Q: A tryptophan sits on a loop of the binding site on our target, an apolipoprotein D-like protein from Microplitis mediator. How does the starting minibinder meet it?

Target: MLRKLIILSFIAGAIGLASESDKCPVIKQRLWNLDRVIAGKWYEYKRSSNNWAGADKCTGFQYKRIGSGEFSVICDGISTIDNGVVRTVGKLTYKDPRNLTVTYFVPVVGVVKESYVILETDYDNYAISWSCVQQGSRHISYYWYITREPQPCMDIDRIAQRVIQEYGLQPESMSKVDQDNCPYN

Starting binder: QSEQSKRLKARAKQKLAPVLEQIKKSSGDERKKLESLAADAIALINSPAPTVRAFQKLFVLARKAKKLQ

Co-folded model of the target and the binder:
Amino acid sequence: MLRKLIILSFIAGAIGLASESDKCPVIKQRLWNLDRVIAGKWYEYKRSSNNWAGADKCTGFQYKRIGSGEFSVICDGISTIDNGVVRTVGKLTYKDPRNLTVTYFVPVVGVVKESYVILETDYDNYAISWSCVQQGSRHISYYWYITREPQPCMDIDRIAQRVIQEYGLQPESMSKVDQDNCPYN
Amino acid sequence: QSEQSKRLKARAKQKLAPVLEQIKKSSGDERKKLESLAADAIALINSPAPTVRAFQKLFVLARKAKKLQ
Repeated sequence: MLRKLIILSFIAGAIGLASESDKCPVIKQRLWNLDRVIAGKWYEYKRSSNNWAGADKCTGFQYKRIGSGEFSVICDGISTIDNGVVRTVGKLTYKDPRNLTVTYFVPVVGVVKESYVILETDYDNYAISWSCVQQGSRHISYYWYITREPQPCMDIDRIAQRVIQEYGLQPESMSKVDQDNCPYN
Repeated sequence: QSEQSKRLKARAKQKLAPVLEQIKKSSGDERKKLESLAADAIALINSPAPTVRAFQKLFVLARKAKKLQ
């Protein structure tokens, strides 16, 4: 009797069936020093594979404080579809600095809002971000690994895997962003 | 978020139709590549909670299709 329950629990956990029946996880979000986070430039190292963007390579982010709880955002990248620059401008806002909202002004499509949580950062090398969207009885997690260097020396994947596991979150397949030979570094 | 997603998906579908028609005017390996990229964009837009970056792909495909004219 006990062996059957243990086996079923391992099978459900191994294939993620429990996460498909669950709401977005509630985590004890940390408070980060956002002025330190937004300083300088970040490069997108990896993003969730199902969250592929039109800017396929050289994606980077720059922020400037423009008010209390308010920052401007510039997201630049190069699309491999036409090898052209894709620049998207927006605004980062929050009521609670643990739950960030970015409002982007996307050409053709219009205004798009996204929510982000910073799971972990050391300020000087990496940040691991998470977003969760509830859809009926299921939820979808998205991750971003961003770095201060376009070619980081640290094992970012191992750090991110540890961070995600420590929060009890489900990992997602990640796609590497090509940061080689970028024209605006 | 759900209402934003529905609005953005409807807008994207409206804008995608002329892009697909322009792609059909190309041929050979270029057409196959562009049709594959359009299929990828459709899948990303139709995902449960597409991020802003998924919608940027439609913008770039529309920009590319204009150059085929």

A: Every structure and outcome here is computed, not measured. That tryptophan, Trp52, touches the binder's Leu44 and Lys57. The binder's third helix supplies most contacts, spanning the target's strands and the loops bearing Ile81 and Pro107, while its first helix lies by the target's Val108 and Val109.

Q: Is binding impaired by L61A?

A: Yes, it is predicted to be. The binder's Leu61, in the third helix, rests against the target's Ile81. With alanine, the complex cannot be placed reliably, perhaps because a methyl group covers too little of that hydrophobic residue.

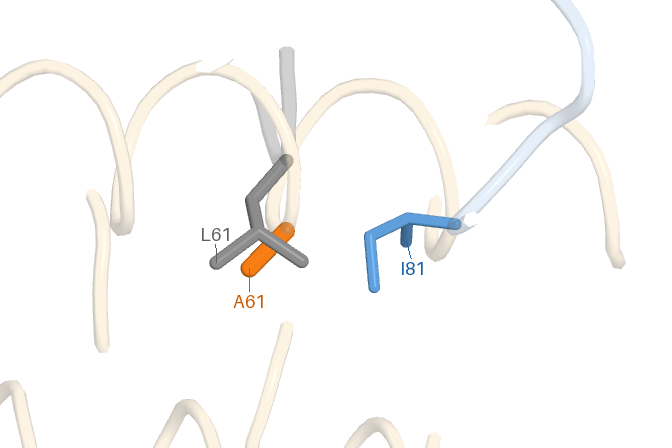
L61A beside the target's Ile81, with the old side chain gray, the new one orange and target residues blue. Dashes in these pictures mark polar contacts in a single prediction; some don't hold up in repeat predictions, and the text doesn't count them.

Q: Does the K57D variant retain less affinity than the running best?

A: No, predicted affinity is about the same. In the third helix, Lys57 touches the target's Trp52 and Ile81. Aspartate keeps Ile81, trades Trp52 for Ala53 and hydrogen-bonds to the Gly54 backbone. Positive charge seems dispensable here, but the starting design stays.

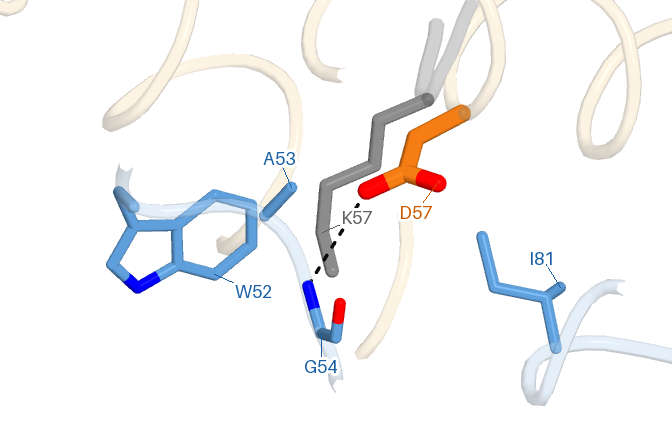
K57D with the target's Trp52, Ala53, Gly54 and Ile81.

Q: Any binding benefit from R63N?

A: None; it is a large predicted liability. Arg63, late in the third helix, forms a salt bridge with the target's Asp82 and a hydrogen bond to its Val85 backbone. Short, neutral asparagine probably cannot replace them, and no dependable binding mode emerges.

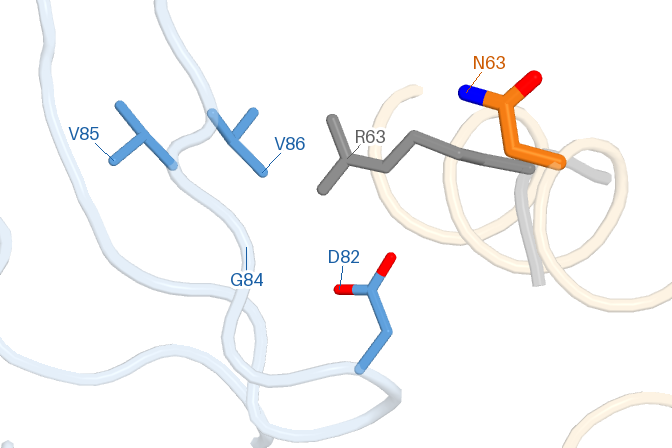
R63N with the target's Asp82, Gly84, Val85 and Val86.

Q: Is Q1Y+T51R+V52H+F59R neutral as far as binding goes?

A: No, it is computed to be detrimental, and the variant's placement is uncertain. Originally, the terminal Gln1 grazes the target's Lys113, and loop residue Thr51 hydrogen-bonds to its Asn51. In the third helix, Val52 nestles against the target's Tyr104, Val112 and Glu114, and Phe59 against Pro107. Making those hydrophobic side chains polar may hurt, but no mutation can be singled out.

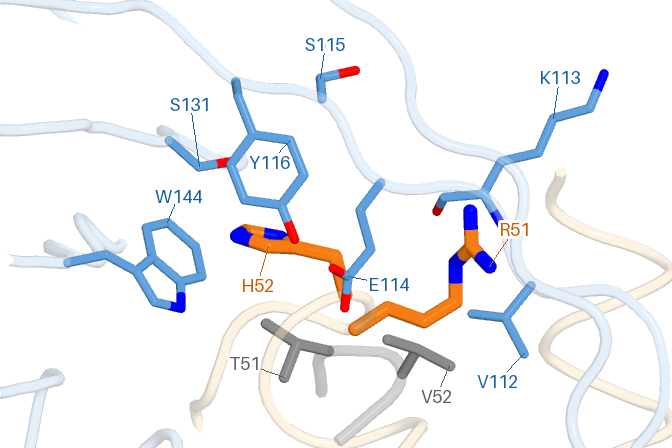
T51R and V52H, laid onto the earlier design's pose, near target residues including Val112, Glu114, Tyr116 and Trp144.

Q: Give me a call on Q56M: keep, cut, or indifferent?

A: Keep; predicted binding improves. Gln56, in the third helix, touches the target's Val86 and hydrogen-bonds to Thr88. Methionine gives up that bond and lies against Thr88, Val106 and Pro107, a largely nonpolar patch that plausibly suits a flexible hydrophobic chain. This becomes the running best.

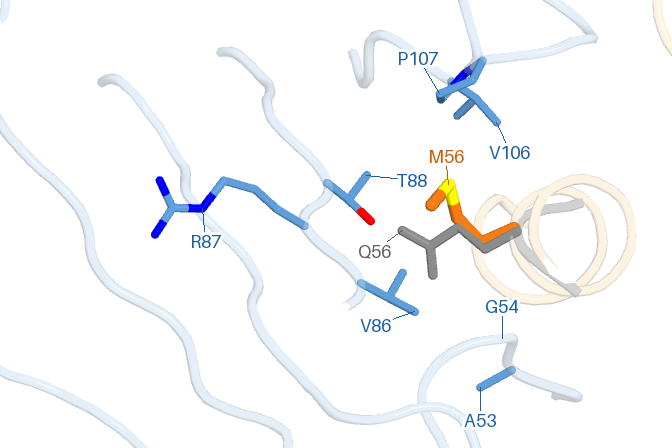
Q56M among target residues including Val86, Thr88, Val106 and Pro107.

Q: Does V60A impair binding?

A: Yes, in the prediction. One turn further along, Val60 contacts the target's Gly54, Ser79, Ile81 and Val86. Alanine reaches only Ile81, suggesting it underfills the space. The binder's Ala49 also loses its backbone hydrogen bond to the target's Tyr142.

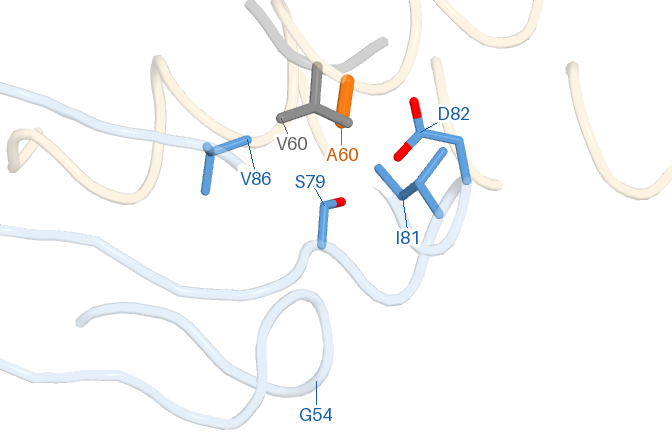
V60A with the target's Gly54, Ser79, Ile81, Asp82 and Val86.

Q: Does the A12Y variant hold less affinity than the running best?

A: Yes, its expected affinity is lower. Ala12, in the first helix, only brushes the target's Val109. Tyrosine finds no lasting contact, and the binder's Gln4 stops resting against the target's Lys113. The bulky ring may nudge the helix.

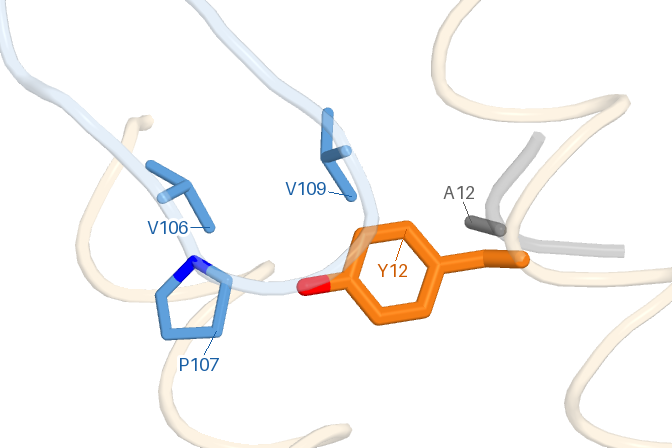
A12Y near the target's Val106, Pro107 and Val109.

Q: Any benefit from R11N+F55W+V60T+A62V?

A: Yes, a predicted benefit, and all four carry forward. In the first helix, Asn11 keeps arginine's contact with the target's Val109 and hydrogen-bonds to that residue's backbone. In the third, Trp55 covers both Val109 and Val112, where phenylalanine meets only Val109. Thr60 touches fewer residues than valine, but keeps its branched shape and hydrogen-bonds to the target's Ser79. Val62 skims Val108, where alanine has no stable contact. The credit belongs to the set.

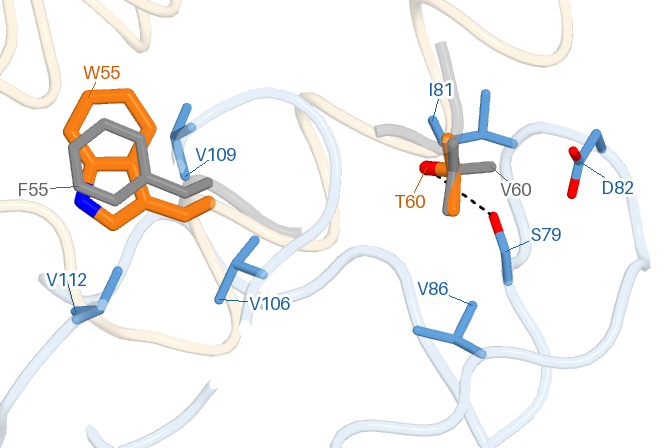
V60T and F55W among target residues including Ser79, Ile81, Val109 and Val112.

Q: Is F59W a neutral change for binding?

A: No, it is modelled as beneficial and joins the running best. Phe59 lies against the target's Pro107 and Val108. Tryptophan keeps both and extends to Val86 and Arg87, so its larger ring appears to bridge loop and strand. The binder's Arg53 also shifts, leaving a salt bridge with the target's Asp56 and hydrogen-bonding to the Gly60 and Asp76 backbones.

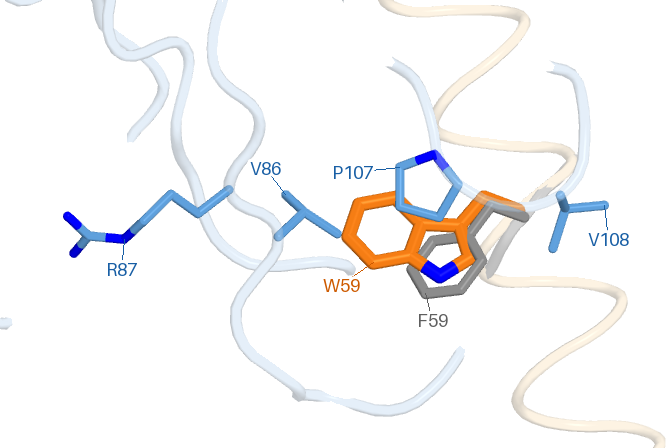
F59W with the target's Val86, Arg87, Pro107 and Val108.

Q: Your call on A12V: keep, cut, or indifferent?

A: Cut; predicted binding worsens sharply. Valine touches the target's Val109, which Ala12 no longer steadily does, yet the binder's Arg53 loses its salt bridge to the target's Glu44 and its bond to Gly60. The local contacts don't explain the drop. Since tyrosine also fares worse, this position may need to stay small.

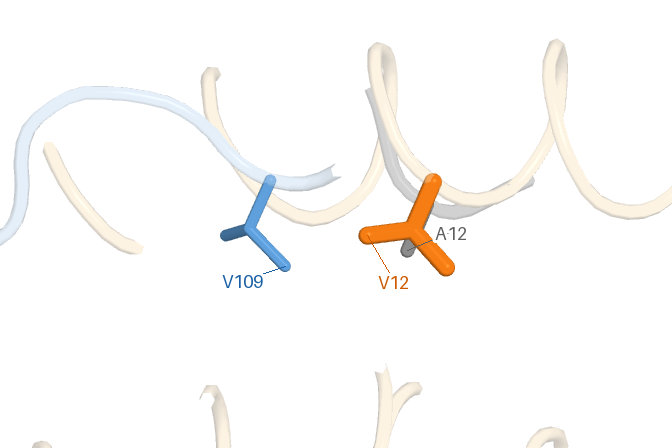
A12V beside the target's Val109.

Q: Is binding impaired by W59Y?

A: Yes, severely, by prediction. Tyrosine retains the target's Pro107 and Val108 but misses Val86 and Arg87, as phenylalanine does. The binder's Arg53 also loses its bonds to the target's Gly60 and Asp76. Tryptophan's reach seems to matter beyond aromatic character alone.

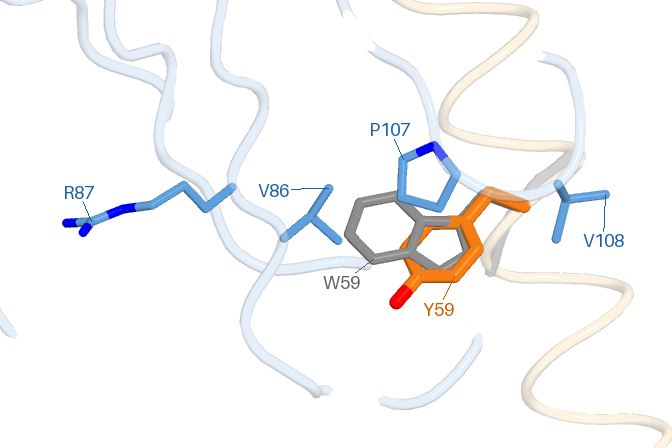
W59Y with the target's Val86, Arg87, Pro107 and Val108.

Q: Does the S5T variant retain less affinity than the running best?

A: No, computed affinity is essentially unchanged. Neither side chain engages the target consistently from this first-helix position, so an extra methyl group probably matters little. Ser5 stays.

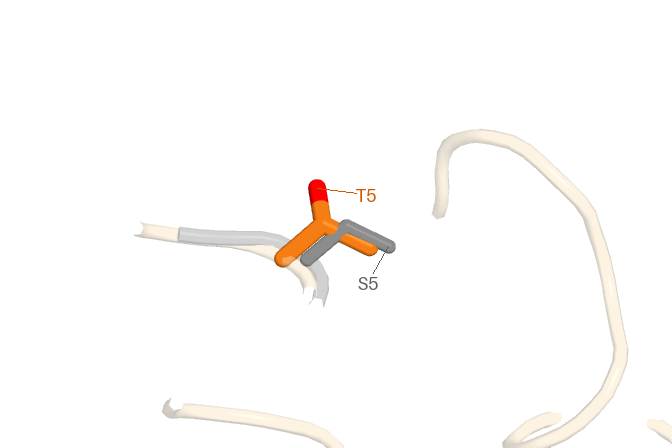
S5T, with no target residue close enough to be drawn.

Q: Any binding benefit from Q4E?

A: None; it is a predicted liability. Gln4, in the first helix, sits against the target's Val112 and Lys113 and hydrogen-bonds to the Lys113 backbone. Glutamate makes only glancing contact, and the binder's Arg7 loses its bond to the target's Val111 backbone. Glutamine's amide can donate a hydrogen bond and a carboxylate cannot, which may outweigh any attraction to the lysine.

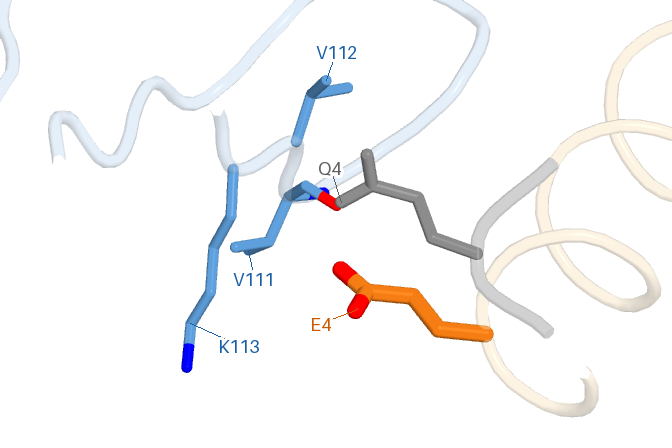
Q4E with the target's Val111, Val112 and Lys113.

Q: Is L58A neutral for binding?

A: No, it is predicted to be highly detrimental. Leu58, in the third helix, leans on the target's Val109, and the alanine variant has no trustworthy bound arrangement. Leucine may both cover that valine and support the binder's fold.

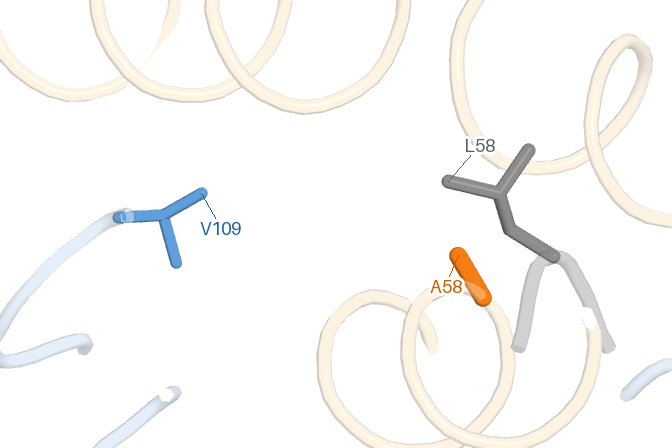
L58A beside the target's Val109.

Q: Keep, cut, or indifferent on R7L+P48Q+A49S+W55L?

A: Cut; modelled binding is much weaker, and the docking is unresolved. In the running best, Arg7 bonds to the target's Val111 backbone and Trp55 covers Val109 and Val112. The binder's loop residues Pro48 and Ala49 touch the target's Ile140 and Val133 respectively, and their backbones hydrogen-bond to its Tyr142. Losing a donor, loosening the loop or shrinking the ring could each contribute.

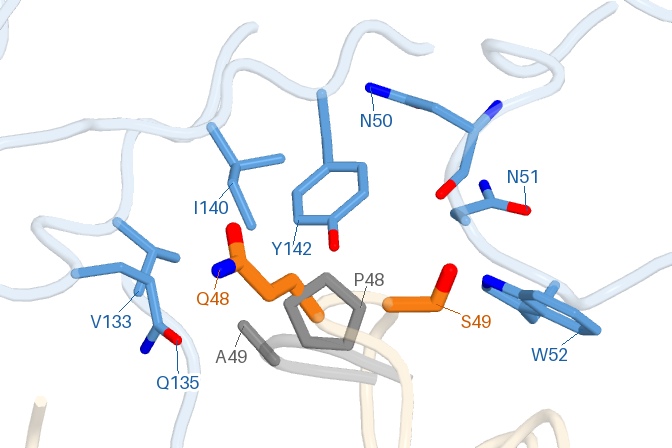
A49S and P48Q, laid onto the earlier design's pose, near target residues including Val133, Gln135, Ile140 and Tyr142.

Q: Which design comes out best overall?

A: The one carrying R11N+F55W+Q56M+F59W+V60T+A62V. It is predicted to bind far better than the start, with a confidently modelled interface.

Final binder: QSEQSKRLKANAKQKLAPVLEQIKKSSGDERKKLESLAADAIALINSPAPTVRAWMKLWTLVRKAKKLQ

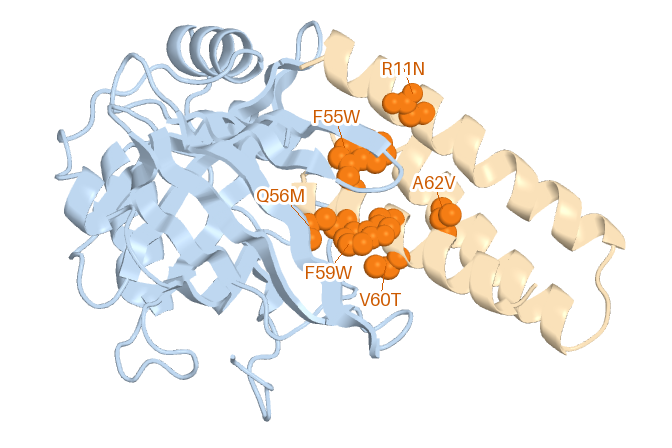
The whole final complex, with the target pale blue, the binder pale orange and side chains that differ from the start as orange spheres.

Q: What does this target want from a binder?

A: The predictions favor substantial hydrophobic side chains on the third helix: Met56 against the target's Thr88 and Val106, Trp59 spanning Val86 to Pro107, Leu58 on Val109 and Leu61 on Ile81. Trp55 and Thr60 fit well, though their support comes from a combined change.

Around that core, they favor a long, positive side chain at binder position 63 for the target's Asp82, and glutamine at position 4 for the Lys113 backbone. Arg53 and the loop at Pro48 and Ala49 also make hydrogen bonds, but are never changed alone. Positions 5 and 57 tolerate the substitutions tried.

They disfavor alanine at 58, 60 or 61, a smaller ring at 59, asparagine at 63, glutamate at 4, and valine or tyrosine in place of the small Ala12.